# Mutating a nanobody against a PIN domain protein

The starting design is a nanobody of 121 residues that rests two of its loops, CDR2 and CDR3, against a PIN domain-containing protein from Campylobacterales. All structures and binding effects here are computed, and none has been measured.

Target sequence: MKTIYLLDTNIISYLADPNSPYRDKIKKKLLSLSEDDIVSVSIITLYELSYGLNTFDGASENKYIFEDGLMFIREYLDIYSLDIAEVDIFGILKSEYKESTGIAKTAIKKKDLDFLILATAINHNAVLVSNDTIFSKIAQTSPNLKYENWTK

Starting nanobody: QVQLQESGGGLEQPGGSLRLSCATSGVSVRDYNVGWYRQAPGKQRELVATFFWKGRTKYADFVEGRFTISRDNAKNTVYLQMNGLRPEDTAVYYCHAIEALGLPRDSPDYWGQGTQVTVSS

Folding the sequences together gives this model.
Amino acid sequence: MKTIYLLDTNIISYLADPNSPYRDKIKKKLLSLSEDDIVSVSIITLYELSYGLNTFDGASENKYIFEDGLMFIREYLDIYSLDIAEVDIFGILKSEYKESTGIAKTAIKKKDLDFLILATAINHNAVLVSNDTIFSKIAQTSPNLKYENWTK
Amino acid sequence: QVQLQESGGGLEQPGGSLRLSCATSGVSVRDYNVGWYRQAPGKQRELVATFFWKGRTKYADFVEGRFTISRDNAKNTVYLQMNGLRPEDTAVYYCHAIEALGLPRDSPDYWGQGTQVTVSS
């Protein structure tokens, strides 16, 4: 049976950072997948990495993580563009999260990229791979979300 | 230690075929991206084809469907089937390996010694 995995931006950053304590664990998990399995990212992750690449603090090593993250995606992963089918998924999940958590309007706005990635994962029936606690919380109340944390 | 041994080069006529082999030792070939580069005299080394760890393949545009890369895990070997050979394919062909999920900046890559392919004009 073929499984689709969708990695969030943090997972890509860990893979690109040789100093990350999670890098080897995530690589080992990727190497254990079936040849038929698909490993992917949302186009949103490319946007996030591209912004990071073009926003310097002056250290070449920080820029290197964004460069290598983009290269890793290009070499190894499928990229999913946003789809019109995801619009309602996005709206419903974001609304449900706001209602269930009581999060302020301004604070939930900062999570828009997470909800875009989440909607892509659900639309493709993918396993969302992340260590961000927002997704573990959403998985408790949304049976459509398949979620794994490969940093544990 | 990863070791790569190429074979199968030689002289061929235009339109002919050759099959290159890259025998891998010291590691399991399925844990590596293994592929082929070529270098003609006076030119830079260029990618020909790569067989990725999950079976995905990439080909340079100049291949134009003439070459096929494949992997035999049991023989620990990657092959390049070269059909429709042209004089422009004349080069030394090098096997190249990098660990699966590796990137050039922080993963060592490995090269064979090369095998000569000559296509008469």

Numbering is sequential along each chain, with no antibody scheme. In CDR3, the binder's Leu101 packs against a largely hydrophobic helical patch formed by the target's Lys27, Leu30, Leu31, Phe72 and Tyr76. The binder's Arg105 pairs with target Glu67 and Asp68. In CDR2, the binder's Phe52 and Trp53 lie against target Tyr76, while its Lys54 reaches an acidic target loop, Ser34 to Asp37.

Mutations are always in the binder. Each design is compared with the working design, the best so far.

## Lys54 to Arg, Leu101 to Ile

Honestly, this mutant looks like a step backward in predicted binding. Arg54 keeps lysine's hydrogen bonds to the target loop. Ile101 gains target Leu15 but loses Tyr76, and binder Gly102 also loses its backbone hydrogen bond to that tyrosine. Branching near the backbone may fit poorly, though either mutation could be responsible.

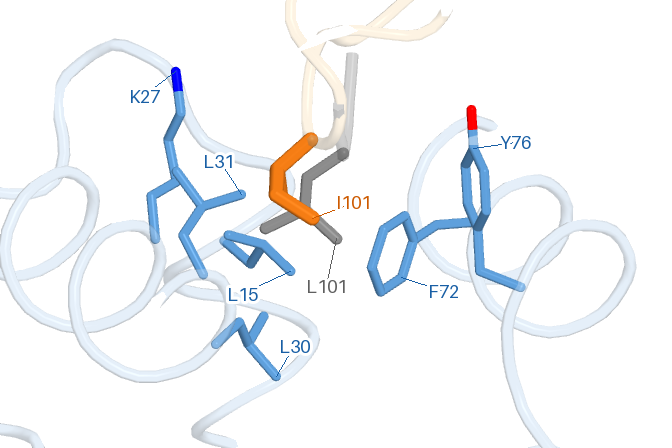
Leu101 to Ile near target Leu15, Phe72 and Tyr76, with the old side chain gray, the new one orange and target residues blue. Each close-up shows one of several predicted models, with close polar atoms joined by dashes; the description keeps to bonds found in a majority of the models.

## Phe52 to Met

If Phe52 to Met is introduced, binding is predicted to improve. Both side chains pack against target Tyr76, but the binder's neighboring Trp53 trades target Leu31 for Val39. Flexible methionine may let CDR2 settle more comfortably. This becomes the working design.

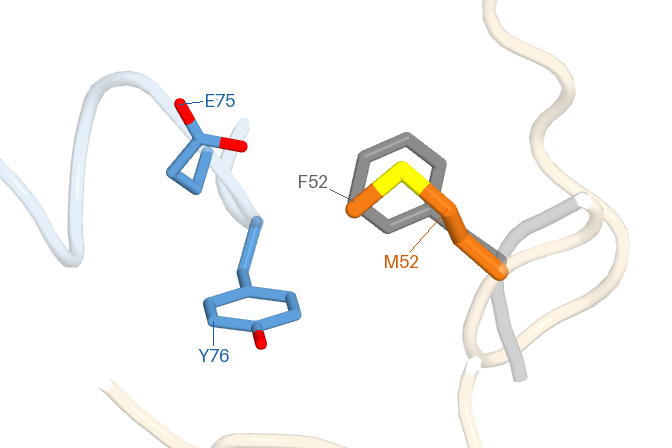
Phe52 to Met beside target Glu75 and Tyr76.

## Leu101 to Lys, Gly102 to Tyr, Pro104 to Tyr

Predicted binding strength for this variant seems far lower than for the working design. No reliable binding position emerges. A charge replaces the leucine on the hydrophobic patch and two large rings crowd into CDR3, and any of these could disrupt the fit.

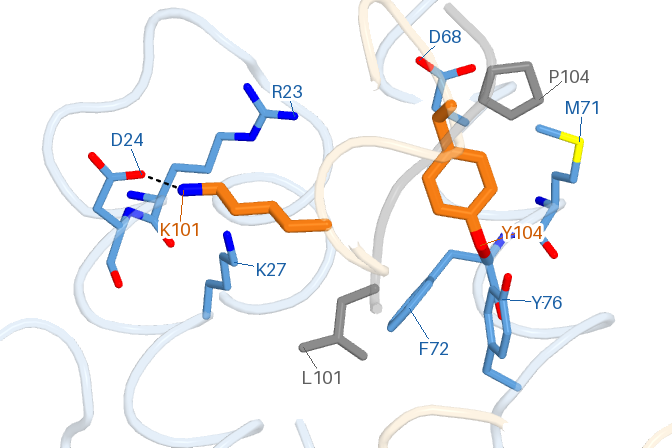
Leu101 to Lys and Pro104 to Tyr near target Lys27, Met71, Phe72 and Tyr76.

## Leu101 to Asn, Pro104 to Ala, Asp106 to Leu

This mutant looks like a large step backward in the prediction. The complex has no dependable arrangement. Polar asparagine is presumably a poor substitute for leucine, but the design also gives up the proline that touched target Met71 and the aspartate that paired with target Arg23.

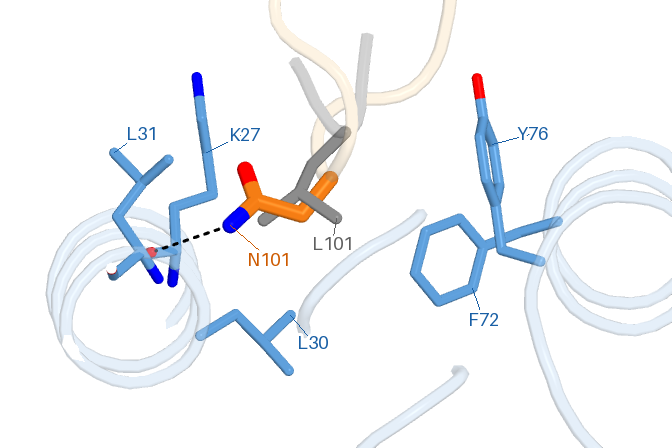
Leu101 to Asn among target Lys27, Leu30, Leu31, Phe72 and Tyr76.

## Gly55 to Arg, Gly102 to Thr

With these two mutations, binding is expected to weaken. Where glycine made no steady contact, Arg55 forms salt bridges with target Glu35 and Asp36, and Thr102 adds a hydrogen bond to target Lys27. However, binder Leu103 leaves target Met71, and binder Arg105 loses target Glu67. Local gains can come with losses elsewhere.

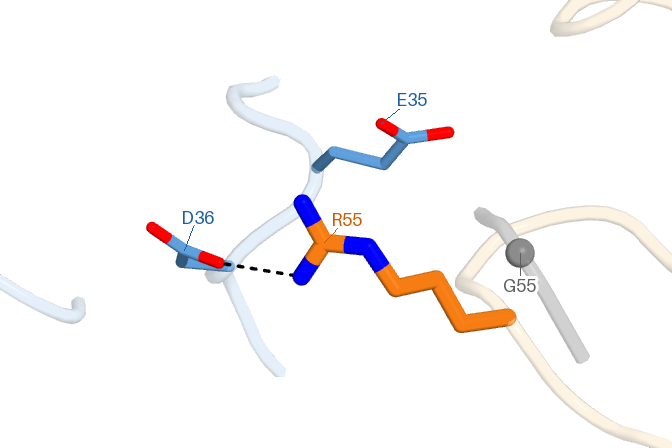
Gly55 to Arg beside target Glu35 and Asp36.

## Arg105 to Lys

Computed binding strength for this variant seems lower than for the working design. Arginine packs on target Tyr64 and pairs with both Glu67 and Asp68, whereas lysine keeps only the Asp68 salt bridge. Binder Leu103 also slips off target Phe72. In this version of the loop, arginine's broader tip appears useful.

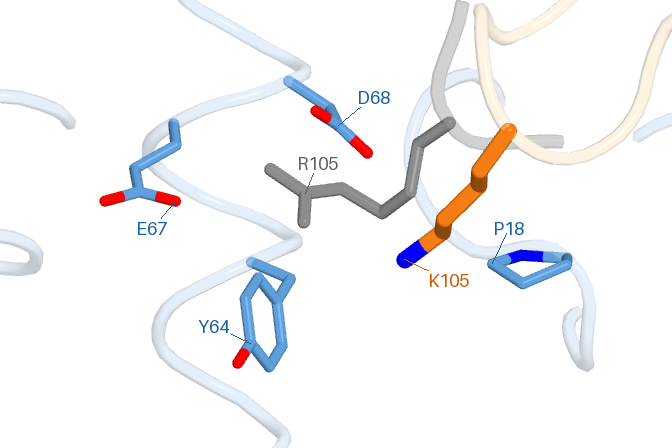
Arg105 to Lys near target Tyr64, Glu67 and Asp68.

## Leu101 to Glu, Asp106 to Ser

Honestly, this mutant looks like a major setback for predicted binding. Its placement on the target is uncertain. Burying a carboxylate among hydrophobic residues is probably costly, and Ser106 lacks the charge that paired with target Arg23.

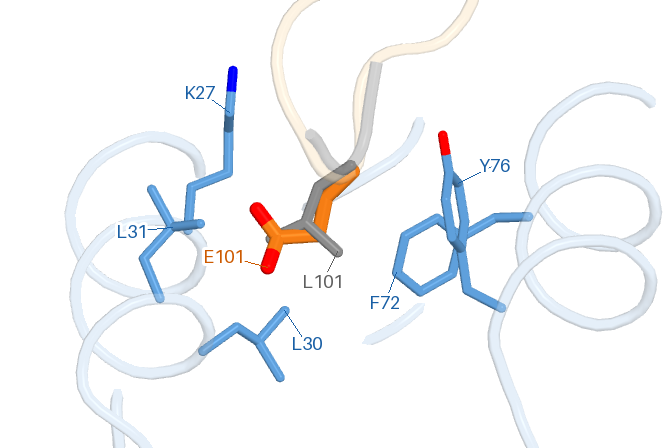
Leu101 to Glu among target Lys27, Leu30, Leu31, Phe72 and Tyr76.

## Arg56 to Lys, Leu103 to Ile

If this pair is introduced, binding is predicted to stay about the same. Lys56 exchanges arginine's contacts with target Tyr76 and Asp78 for a hydrogen bond to the backbone of Glu75. Ile103 keeps target Asp68 and Phe72 while trading Met71 for Ala16. These conservative swaps seem tolerated, but the working design stays as it is.

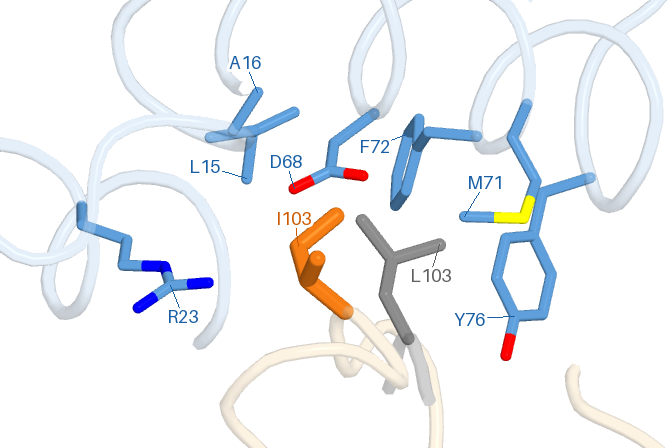
Leu103 to Ile near target Ala16, Asp68, Met71 and Phe72.

## Leu101 to Trp, Leu103 to Val, Pro104 to Thr

Modelled binding for this variant seems weaker than for the working design. Trp101 reaches target Val39, while binder Trp53 loses Leu30, Val39 and Tyr76, suggesting that the two rings compete for space. The shorter Val103 retains only target Phe72, and Thr104 exchanges packing on target Met71 for a hydrogen bond to Arg23.

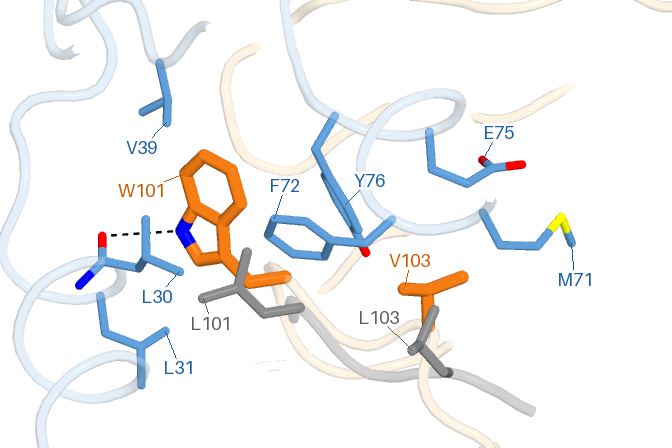
Leu101 to Trp and Leu103 to Val near target Leu30, Val39, Phe72 and Tyr76.

## Lys54 to Gln, Gly55 to Arg

Honestly, this mutant looks like an improvement in predicted binding. Gln54 keeps hydrogen bonds to the backbone of target Ser34 and Asp37, which require no charge. Arg55 again pairs with target Glu35 and Asp36, this time without the losses in CDR3. Moving the positive charge along by one residue seems to suit this acidic loop, and both mutations join the working design.

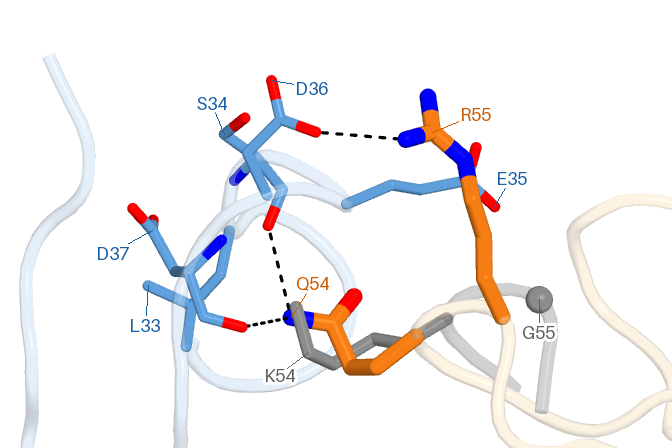
Lys54 to Gln and Gly55 to Arg along target Ser34, Glu35, Asp36 and Asp37.

## Leu101 to Ala, Arg105 to Asp

With this pair, binding is expected to weaken sharply. Of the leucine's partners on the target, little Ala101 touches only Phe72. Asp105 pairs with target Arg23 but puts a negative charge near Asp68. Lost packing and repulsion probably both contribute.

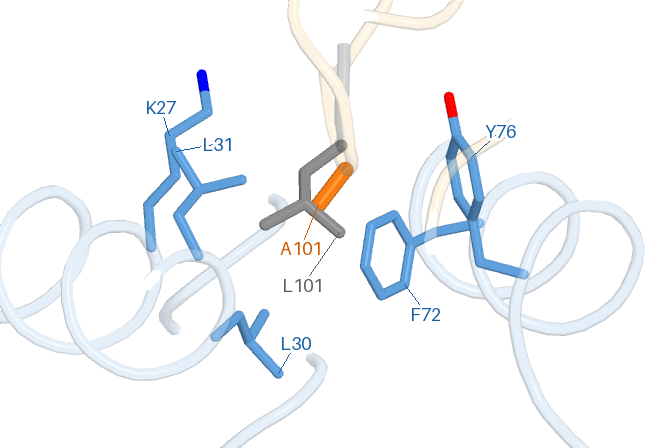
Leu101 to Ala among target Lys27, Leu30, Leu31, Phe72 and Tyr76.

## Gly102 to Thr, Arg105 to Lys, Ser107 to Gly

Predicted binding strength for this variant seems higher than for the working design. Thr102 keeps the backbone hydrogen bond to target Tyr76, and Lys105 pairs with target Asp68 while packing on Met71. Binder Trp53 gains a hydrogen bond to the backbone of target Leu30.

The contacts do not fully explain the result: salt bridges to target Arg23, Lys27 and Glu67 disappear, and Thr102 and Lys105 each appeared in a less favored design. Gly107, like the serine before it, makes no steady contact but may let the loop relax. All three mutations are carried forward.

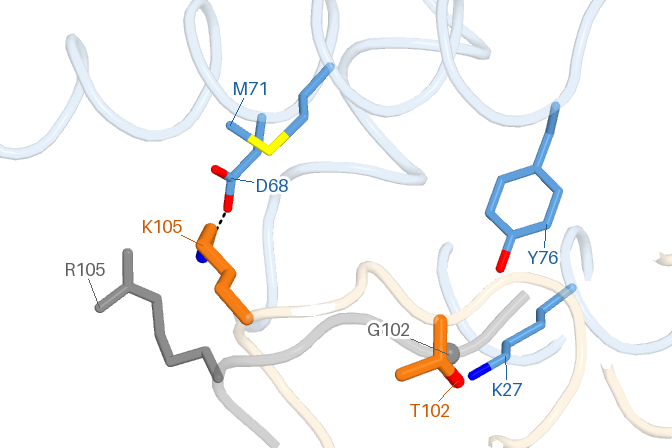
Arg105 to Lys and Gly102 to Thr near target Lys27, Asp68, Met71 and Tyr76, with the old binder laid onto the new pose.

## Gln54 to Arg

This mutant looks like a step backward in computed binding. Arginine touches more of the target, adding contacts with Glu35, Asp37 and Val39, yet forms no salt bridge. Binder Trp53 loses its hydrogen bond to target Leu30, so the extra bulk may disturb this neighbor.

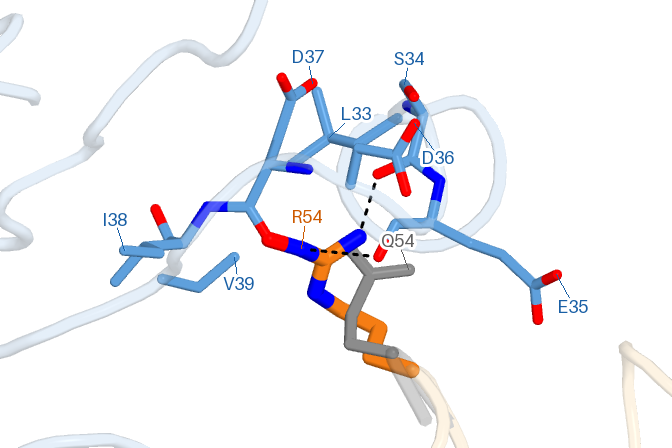
Gln54 to Arg near target Ser34, Glu35, Asp37 and Val39.

## Arg56 to Glu

If Arg56 to Glu is introduced, binding is predicted to weaken greatly. Arginine packs on target Tyr76 and Leu77 and pairs with Asp78, whereas glutamate makes no steady contact. Since lysine seemed tolerated here, the likely problem is negative charge near target Glu75 and Asp78.

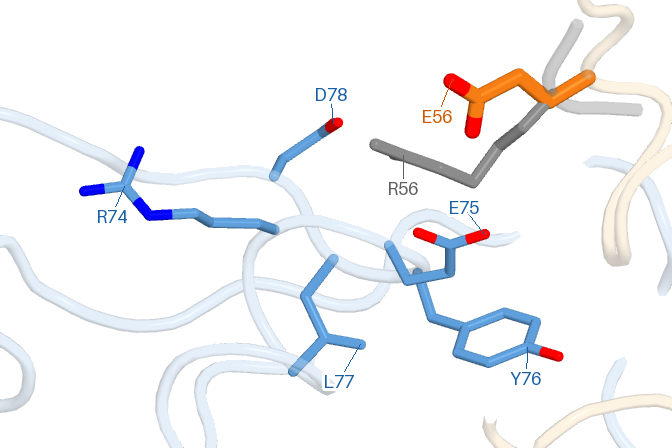
Arg56 to Glu near target Glu75, Tyr76, Leu77 and Asp78.

## Arg55 to Ala, Leu101 to Phe

Modelled binding for this variant seems weaker than for the working design. Ala55 gives up the salt bridges to target Glu35 and Asp36. Phe101 keeps all of leucine's partners, but binder Trp53 loses target Leu30 and Tyr76, much as it did beside Trp101. Either lost charge or crowding could explain the decline.

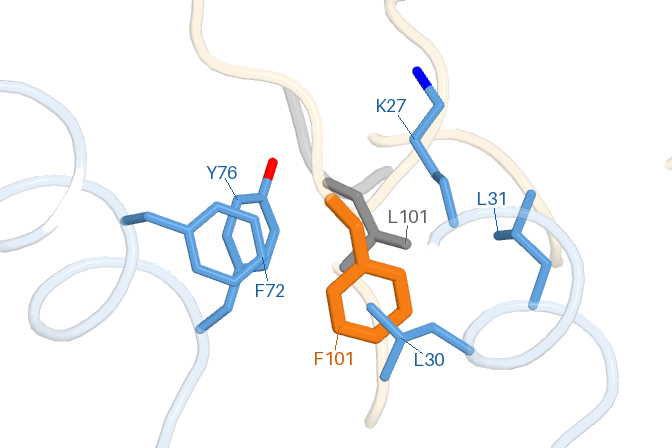
Leu101 to Phe among target Lys27, Leu30, Leu31, Phe72 and Tyr76.

## Trp53 to Gly, Leu101 to Arg, Leu103 to Tyr

Honestly, this mutant looks like a long step backward in predicted binding. The nanobody cannot be placed with confidence. Three hydrophobic contacts change together: glycine removes the ring covering target Leu30, Val39 and Tyr76, arginine brings charge to the patch, and tyrosine adds bulk beside target Phe72.

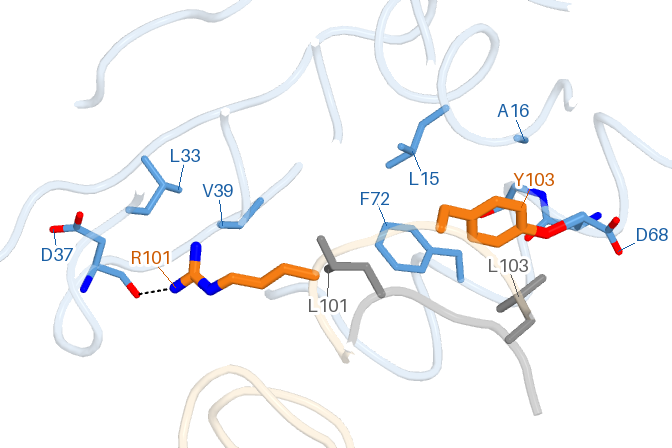
Leu101 to Arg and Leu103 to Tyr with target Leu15, Val39, Asp68 and Phe72.

## Lys58 to Tyr, Leu101 to Ser, Thr102 to Val

With these mutations, binding is expected to become much weaker. No trustworthy pose is found. Tyr58 cannot replace lysine's salt bridge to target Glu75, and Ser101 is probably too small and polar for the patch. The part played by Val102 is unclear.

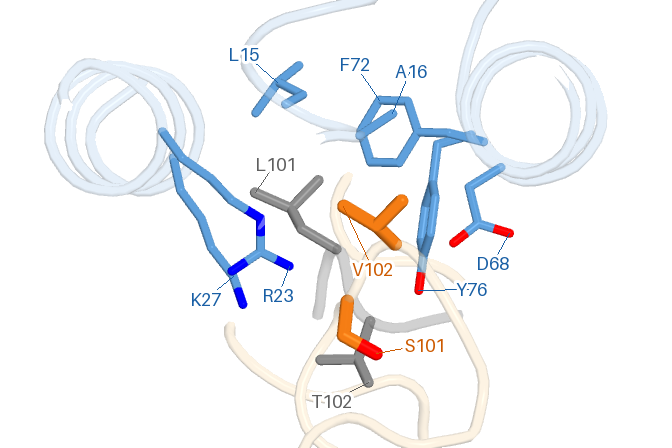
Leu101 to Ser and Thr102 to Val near target Lys27, Phe72 and Tyr76, with the variant laid onto the earlier design's pose.

## What this target wants

The best design carries Phe52 to Met, Lys54 to Gln, Gly55 to Arg, Gly102 to Thr, Arg105 to Lys and Ser107 to Gly. It is predicted to bind far better than the starting design, with a confidently modelled interface.

Final nanobody: QVQLQESGGGLEQPGGSLRLSCATSGVSVRDYNVGWYRQAPGKQRELVATFMWQRRTKYADFVEGRFTISRDNAKNTVYLQMNGLRPEDTAVYYCHAIEALTLPKDGPDYWGQGTQVTVSS

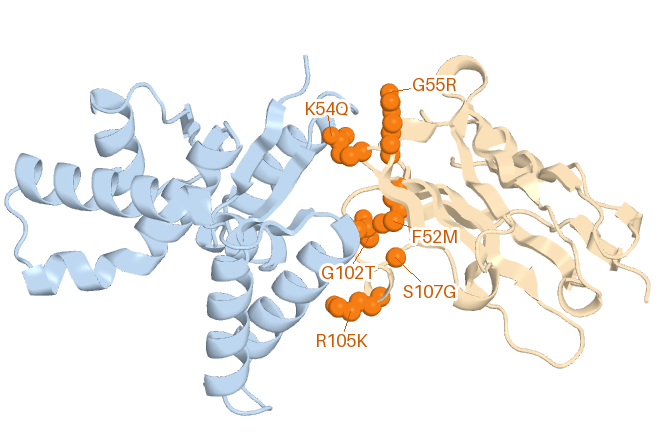
The whole final complex, with the target pale blue, the binder pale orange and side chains that differ from the start as orange spheres.

The predictions favor a hydrophobic center in the binder: Leu101 on the helical patch, Trp53 beside it, Met52 against target Tyr76, and leucine or perhaps isoleucine at 103 against target Phe72. Every design replacing Leu101 fares worse, especially with a small, polar or charged residue, although each also carries other mutations.

Around that center, they favor positive charges facing the target's acids: binder Arg55 toward Glu35 and Asp36, Arg56 toward Asp78, Lys58 toward Glu75, and position 105 toward Asp68. Whether arginine or lysine suits 105 appears to depend on the rest of the design. At binder position 54, glutamine is preferred to arginine for bonding to the target's backbone.

The predictions argue against acidic residues at binder position 56 and probably 105, and against bulky side chains that appear to crowd the binder's Trp53.